The binder, an antibody Fv, covers a helical surface of an Hpt domain-containing protein from Tateyamaria, where exposed hydrophobic side chains lie among acidic and basic ones.

Target: MAIDHDALKKLLDIVGGDPEDLAEFIEDFIEIAPNLVAEMRDGSSAADWEKVRIAAHTLKSNAKDLGAPDLSELSKALEDQCKTGNTAESVVLIDQIAAQTTAATAGLSEIDPATL

Starting design: VH: DVQLQESGPSLVKPSQTLSLTCSVTGDSVASGAWSWIRKFPGNRLEYMGYVDSEGDTYYNPSLKSRISITRDTSKNQYYLDLNSVTTEDTATYYCANGDLEYWGQGTLVTVSA VL: DIVLTQSPATLSVTPGNSVSLSCRASQSVYRYLHWYQQKSHESPRLLIKFGKFLESGIPSRFSGSGSGTDFTLSINSVETEDFGMYFCQQSFQLPYTFGGGTKLEIK

Predicted complex (target, then binder):
């Protein structure tokens, strides 16, 4: 549930310590994450599991870097299902990812990068 | 101080398998992802794929039926096999870490009859 | 695949002058665009990550700007050691892709 502030502090350091630069990554994530969930749903509906895998991979990485470890772990699980072809429960997992995406983007919207 | 070094033959005949080794120091092949990239004559770069910390792979769809990336964590090495090569596979091959921050020096592989 | 188009293909410059190199993506890569330098007989060297952040050890005369689909690498007061190839690379979506390169050469 909670945003991992240590991951955000690490990202802040990587981008040169400027809170405005970190805010730009947060804003990007808030746009990226729902779009990736939409790609997962589209791919699942079309049985295009490579599309789902690519979207899950991207979300896993972005969520980890932006301090949403629960979302990252769910995304990793979906990526693994796509790799192994064990996709019977993928719709349920995508619904869980969508819910965690809403929670993560809401949590990140409350972060003031200047206070990290 | 991550260092990567490619090794393998510089000449391969058409229809054979191109096999390369990347030796890694300063980091563990068991952690993170490890990539192969190639550069064709004329300066076109192509991302080939990776092997990750779980041993899972991604292959560029342009190569997926011919490429295999494997690793040996006890030797701290990972490998590229490219099957059924043609002269169009002539390129300089690079290994690199997953974020493409650290690259090997590259090895030119010529495919010639 | 996301296509990255670099322009110009060749840029001739007298040392001391400044230059800008362009990279355009076929779709948004957000900030996930990186710049590399490759000199003759060397491997690529990461210069700029995420469009604008200078990699450790890279001289401050290098800078990057842009996001989404349009990115620029700038070199203020080019030095003789800067001549070589420059590539952009996107890491937003697999497969990762590279631009065709800009050759920076002495005028």
């Amino acid at each position: 549930m909670a945003i991992d502030h240590d991951a955000l502090k690490k990202l802040l350091d990587i981008v040169g310590g400027d809170p405005e630069d970190l805010a730009e990554f947060i804003e990007d994530f808030i746009e990226i994450a729902p779009n990736l969930v939409a790609e997962m749903r589209d791919g699942s509906s079309a049985a295009d599991w490579e599309k789902v895998r690519i979207a899950a991979h991207t979300l896993k990485s972005n969520a980890k870097d932006l301090g949403a470890p629960d979302l990252s772990e769910l995304s990793k699980a979906l990526e693994d299902q796509c790799k192994t072809g064990n996709t019977a429960e993928s719709v349920v997992l995508i619904d869980q990812i969508a819910a965690q995406t809403t929670a993560a983007t809401a949590g990140l919207s409350e972060i003031d990068p200047a206070t990290l | 101080d991550v260092q990567l070094q490619e090794s393998g033959p510089s000449l391969v005949k058409p229809s054979q398998t191109l096999s390369l080794t990347c030796s890694v120091t300063g980091d563990s092949v068991a952690s993170g992802a490890w990539s192969w990239i190639r550069k064709f004559p004329g300066n076109r770069l192509e991302y080939m794929g990776y092997v990750d910390s779980e041993g899972d792979t991604y292959y560029n769809p342009s190569l997926k039926s011919r490429i295999s990336i494997t690793r040996d964590t006890s030797k701290n090495q990972y490998y590229l096999d490219l099957n059924s090569v043609t002269t169009e596979d002539t390129a300089t091959y690079y290994c690199a870490n997953g974020d493409l921050e650290y690259w090997g020096q590259g090895t030119l592989v010529t495919v010639s009859a | 695949d996301i296509v990255l188009t670099q322009s110009p293909a060749t840029l001739s410059v007298t040392p001391g002058n400044s230059v800008s190199l362009s990279c355009r993506a076929s779709q948004s890569v957000y900030r996930y665009l990186h710049w590399y330098q490759q000199k003759s007989h060397e491997s690529p060297r990461l210069l700029i990550k995420f469009g604008k952040f200078l990699e450790s050890g890279i001289p401050s005369r290098f800078s990057g700007s842009g996001s989404g689909t349009d990115f620029t690498l700038s070199i203020n007061s080019v030095e003789t050691e800067d001549f070589g190839m420059y590539f952009c690379q996107q890491s937003f979506q697999l497969p990762y892709t590279f631009g065709g390169g800009t050759k920076l050469e002495i005028k």

All structures and effects on binding here come from computation and have not been tested by experiment. H: and L: mark the binder's heavy and light chains, each numbered sequentially, and unprefixed residues belong to the target. Each variant is built on and compared with the template, the best design so far.

Q: H:Tyr50 rests on His57, L:Phe50 on Phe25, and L:Phe92 on Ile32, with a backbone hydrogen bond to Thr58. Does H:Y50F + L:F50V + L:F92I impair predicted binding?

A: Yes, predicted binding is severely impaired. No reliable bound arrangement emerges. Losing two rings and a hydroxyl together may be too much, but no single edit can be blamed.

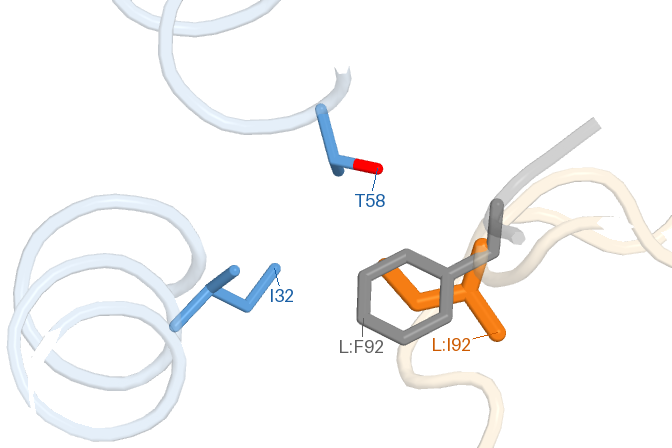
L:F92I near Ile32 and Thr58, with the old side chain gray, the new one orange and target residues blue. In every panel, a dashed line is a polar contact in that particular model; the text counts only contacts that most of the models share.

Q: L:Phe50, in CDR-L2, packs against Phe25. Is L:F50M predicted to strengthen binding?

A: No, it is predicted to weaken it. Methionine still meets Phe25, but L:Arg31 stops packing on Asp28. A flexible chain may support this patch less well than a ring.

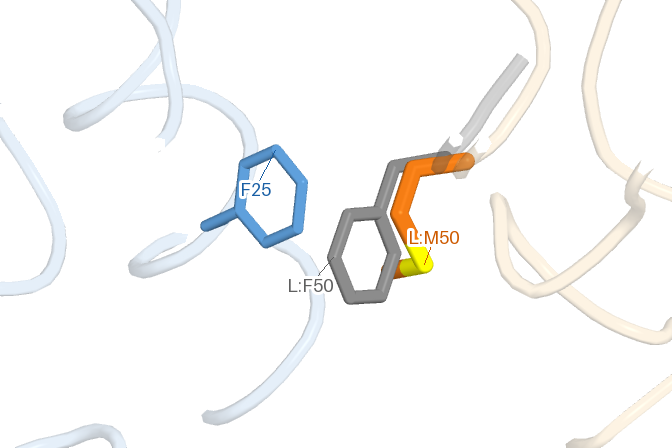
L:F50M beside Phe25.

Q: H:Tyr58 grazes Glu50, Arg53 and Ile54, while L:Tyr30 lies against Asp28, Glu31 and Ile32. How does modeled binding shift, if at all, with H:Y58G + L:Y30E?

A: The prediction shifts sharply downward. Glycine makes no lasting contact, and L:Glu30 keeps Ile32 but sits near Asp28, plausibly repelling it. Several neighboring contacts also go, though H:Asp56 gains a salt bridge to Lys76. Either edit could contribute.

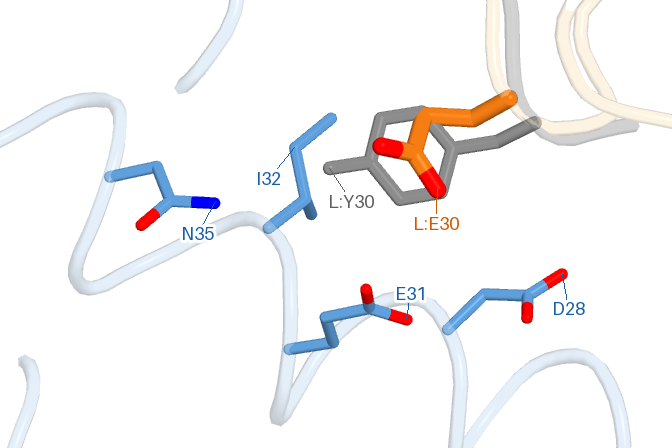
L:Y30E with Asp28, Glu31, Ile32 and Asn35.

Q: H:Ser53 and H:Glu101 have no steady target contact, and H:Tyr58 brushes Glu50, Arg53 and Ile54. Would H:S53E + H:Y58W + H:E101A be expected to bind less well than the template?

A: No, better binding is predicted, and this becomes the template. H:Glu53 just reaches Lys64, H:Trp58 skims Glu50 and Arg53, and H:Ala101 makes no steady contact. H:Asp56 gains a salt bridge to Lys76, which may help, but the credit cannot be divided among the edits.

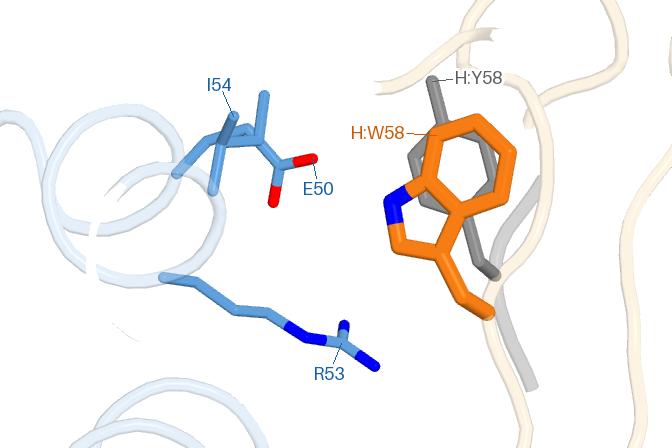
H:Y58W with Glu50, Arg53 and Ile54.

Q: L:Phe92, in CDR-L3, leans on Ile32. Does L:F92I alone impair modeled binding?

A: Yes, modeled binding is impaired. Isoleucine makes a backbone hydrogen bond to Thr58 but loses Ile32, suggesting that the ring's reach matters.

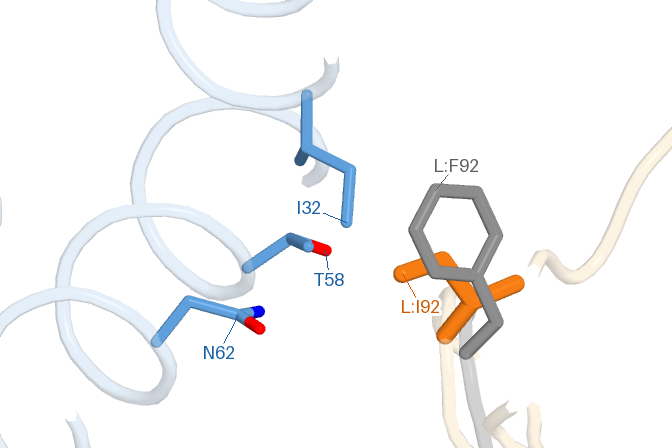
L:F92I with Ile32, Thr58 and Asn62.

Q: H:Glu53, in CDR-H2, lightly touches Lys64. Is H:E53G predicted to strengthen binding?

A: No, the predicted effect is about neutral, and the template stays. Glycine loses the contact, which apparently contributes little.

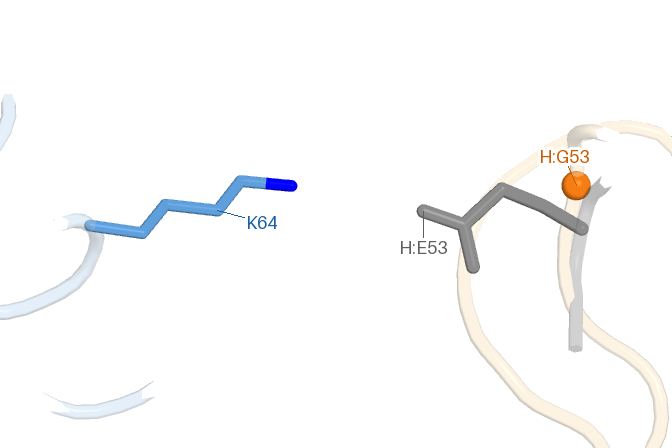
H:E53G near Lys64.

Q: H:Trp58 skims Glu50 and Arg53, and L:Tyr96 grazes His57. How does computed binding shift with H:W58D + L:Y96L?

A: It shifts upward in the prediction, and both edits enter the template. H:Asp58 forms a salt bridge with Arg53, despite lying near the like-charged Glu79, while L:Leu96 has no steady contact. The charge pair is a plausible cause, although neither edit is tried alone.

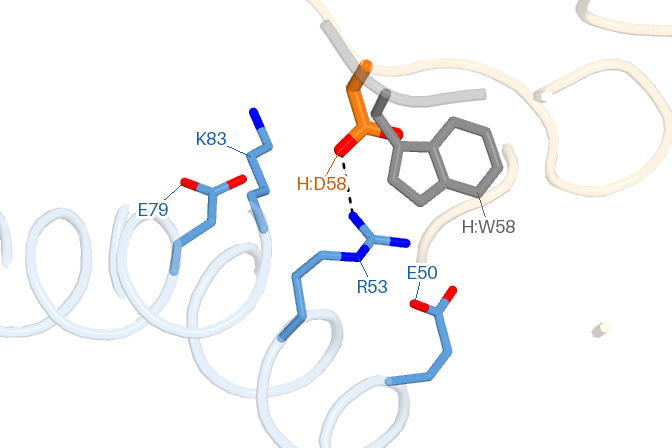
H:W58D among Glu50, Arg53, Glu79 and Lys83.

Q: L:Tyr32, in CDR-L1, packs against Phe25 and hydrogen-bonds to Asn62. Would weaker binding be predicted for L:Y32F?

A: No, comparable binding is expected, and the template is unchanged. Phenylalanine only brushes Ile32 and Asn62, so the hydroxyl's bond seems dispensable.

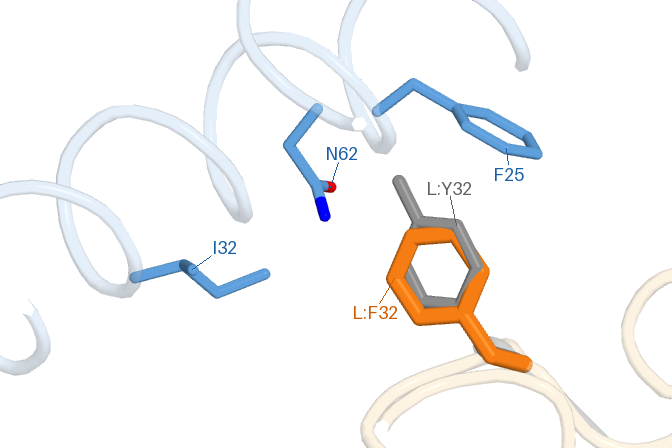
L:Y32F with Phe25, Ile32 and Asn62.

Q: L:Leu94, in CDR-L3, sits against His57. Does L:L94I impair predicted binding?

A: No, it improves predicted binding and joins the template. Isoleucine packs on both Ile54 and His57, although L:Phe92 loses its backbone bond to Thr58. Branching closer to the backbone may fit this spot better.

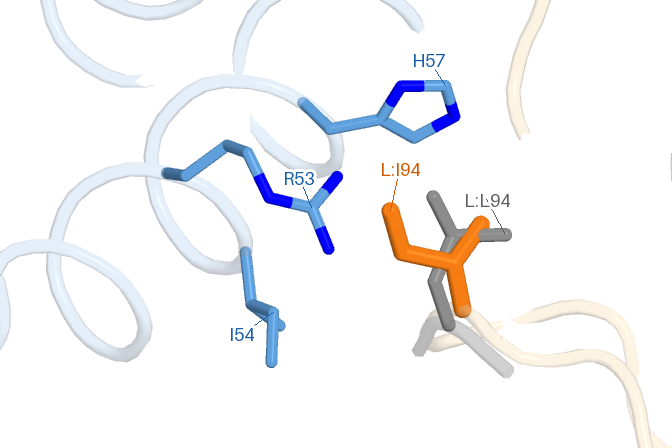
L:L94I with Arg53, Ile54 and His57.

Q: In this template, H:Glu53 forms a salt bridge with Lys64. Is H:E53P expected to strengthen binding?

A: No, it is computed to be roughly neutral and is not kept. Proline gives up the bridge, agreeing with the glycine result that this pairing is probably optional.

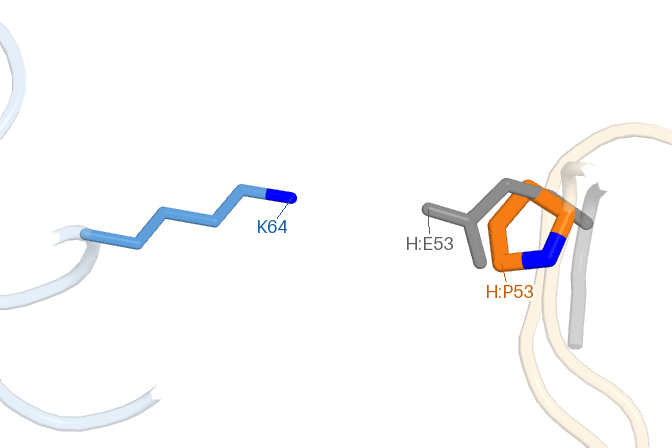
H:E53P near Lys64.

Q: L:Phe50 covers Ile14 and Phe25, and L:Phe53 covers Val15, Asp21 and Phe25. How does predicted binding shift with L:F50Y + L:F53L?

A: It hardly shifts in the model, so the template stands. L:Tyr50 packs on Val15 and Phe25, and L:Leu53 on Val15 alone. New hydrogen bonds, from L:Tyr30 to Asn35 and from L:Lys49 to the Ile14 backbone, may offset the lost packing.

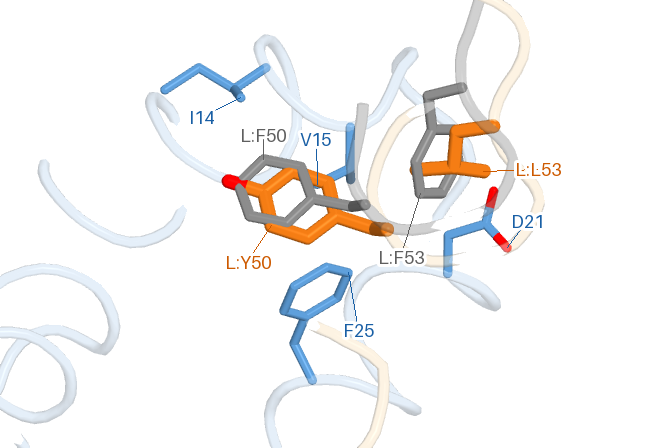
L:F50Y + L:F53L with Ile14, Val15, Asp21 and Phe25.

Q: H:Glu54 forms a salt bridge with Lys76, and L:Tyr32 bonds to Asn62. Would H:E54F + L:Y32N be expected to bind less well?

A: No, similar binding is predicted, and neither edit is adopted. H:Phe54 packs on Lys76, while L:Asn32 makes no steady contact. Packing along the lysine may substitute for the charge pair, and the Asn62 bond again looks expendable.

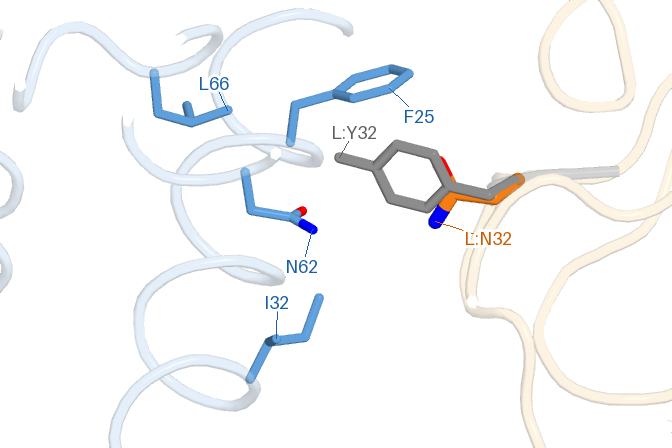
L:Y32N with Phe25, Ile32, Asn62 and Leu66.

Q: L:Phe50 contacts Ile14 and Phe25, and L:Ile94 contacts Ile54 and His57. Does L:F50L + L:I94M impair computed binding?

A: No, predicted binding is left about intact, and the template stays. L:Leu50 keeps only Phe25 and L:Met94 only His57, while H:Asp58 gains a hydrogen bond to His57. That bond may compensate, and both replacements remain hydrophobic.

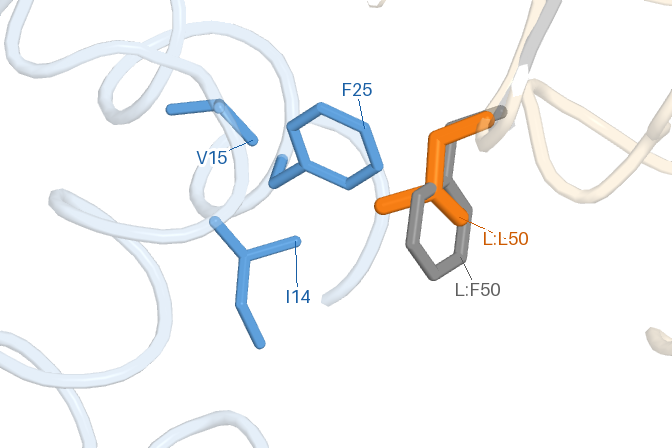
L:F50L with Ile14, Val15 and Phe25.

Q: Starting again from L:Phe50 on Ile14 and Phe25, and L:Ile94 on Ile54 and His57, is L:F50D + L:I94S predicted to strengthen binding?

A: No, the model suggests it weakens it. L:Asp50 still meets Phe25, but L:Ser94 scarcely reaches Ile54 and His57. H:Asp58 now packs on His57, and L:Tyr32 loses its Asn62 bond. Small polar groups probably cover these nonpolar patches poorly, though the two effects cannot be separated.

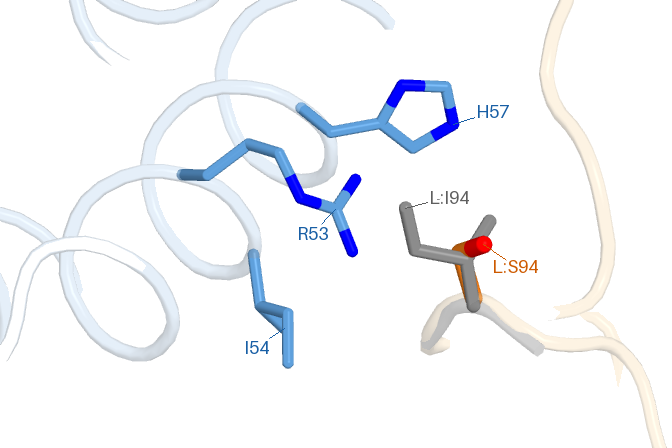
L:I94S with Arg53, Ile54 and His57.

Q: L:Gln93 packs on Ile54, and L:Ile94 on Ile54 and His57. How does modeled binding shift with L:Q93M + L:I94L?

A: The predicted shift is downward. L:Met93 keeps Ile54, L:Leu94 holds only His57, and L:Phe92 regains its backbone bond to Thr58. This mirrors the earlier L:L94I result, so the return to leucine is a likely contributor.

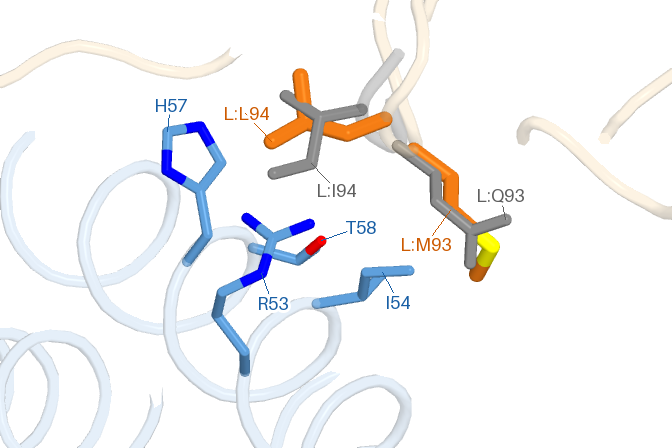
L:Q93M + L:I94L with Arg53, Ile54, His57 and Thr58.

Q: L:Tyr32 bonds to Asn62, and L:Gln93 rests on Ile54. Would L:Y32L + L:Q93Y be expected to bind less well than the template?

A: Yes, weaker binding is predicted. L:Leu32 only grazes Asn62, L:Tyr93 trades Ile54 for a hydrogen bond to Glu39, and L:Phe92 recovers its Thr58 bond. Since L:Tyr32 tolerates other replacements, lost packing on Ile54 is a reasonable but unproven explanation.

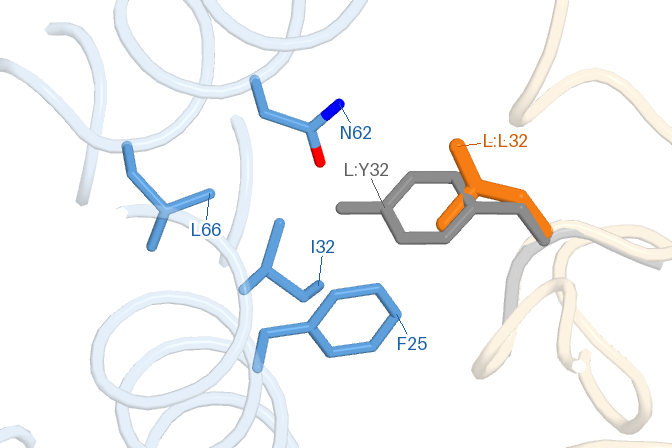
L:Y32L with Phe25, Ile32, Asn62 and Leu66.

The best design carries H:S53E + H:Y58D + H:E101A + L:L94I + L:Y96L. It is predicted to bind far better than the start, with a confidently modeled interface.

Final design: VH: DVQLQESGPSLVKPSQTLSLTCSVTGDSVASGAWSWIRKFPGNRLEYMGYVDEEGDTDYNPSLKSRISITRDTSKNQYYLDLNSVTTEDTATYYCANGDLAYWGQGTLVTVSA VL: DIVLTQSPATLSVTPGNSVSLSCRASQSVYRYLHWYQQKSHESPRLLIKFGKFLESGIPSRFSGSGSGTDFTLSINSVETEDFGMYFCQQSFQIPLTFGGGTKLEIK

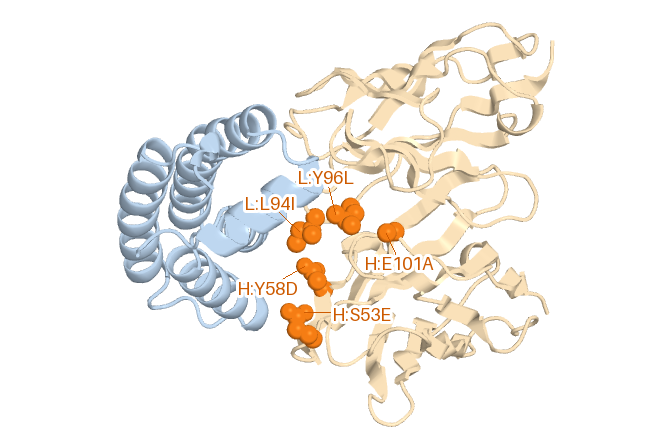
The whole final complex, with the target pale blue, the binder pale orange and side chains that differ from the start as orange spheres.

For this target, the predictions favor hydrophobic cover from the light chain: L:Phe50 and L:Phe53 over Ile14, Val15 and Phe25, rings at L:Tyr30 and L:Phe92 against Ile32, and L:Ile94 on Ile54 and His57, supported by L:Gln93. H:Tyr50 also packs on His57.

Around this packing, the model pairs opposite charges. L:Arg31 and L:Lys52, never varied, face the acidic stretch of Asp21, Glu24 and Asp28, while H:Asp58 meets Arg53 and H:Asp56 meets Lys76. H:Glu53, H:Glu54 and L:Tyr32 appear more replaceable.

The predictions argue against isoleucine in place of L:Phe92, methionine in place of L:Phe50 and leucine in place of L:Ile94. On the weaker evidence of combined edits, they also disfavor an acid beside Asp28, small polar residues on the hydrophobic patches, and tyrosine in place of L:Gln93.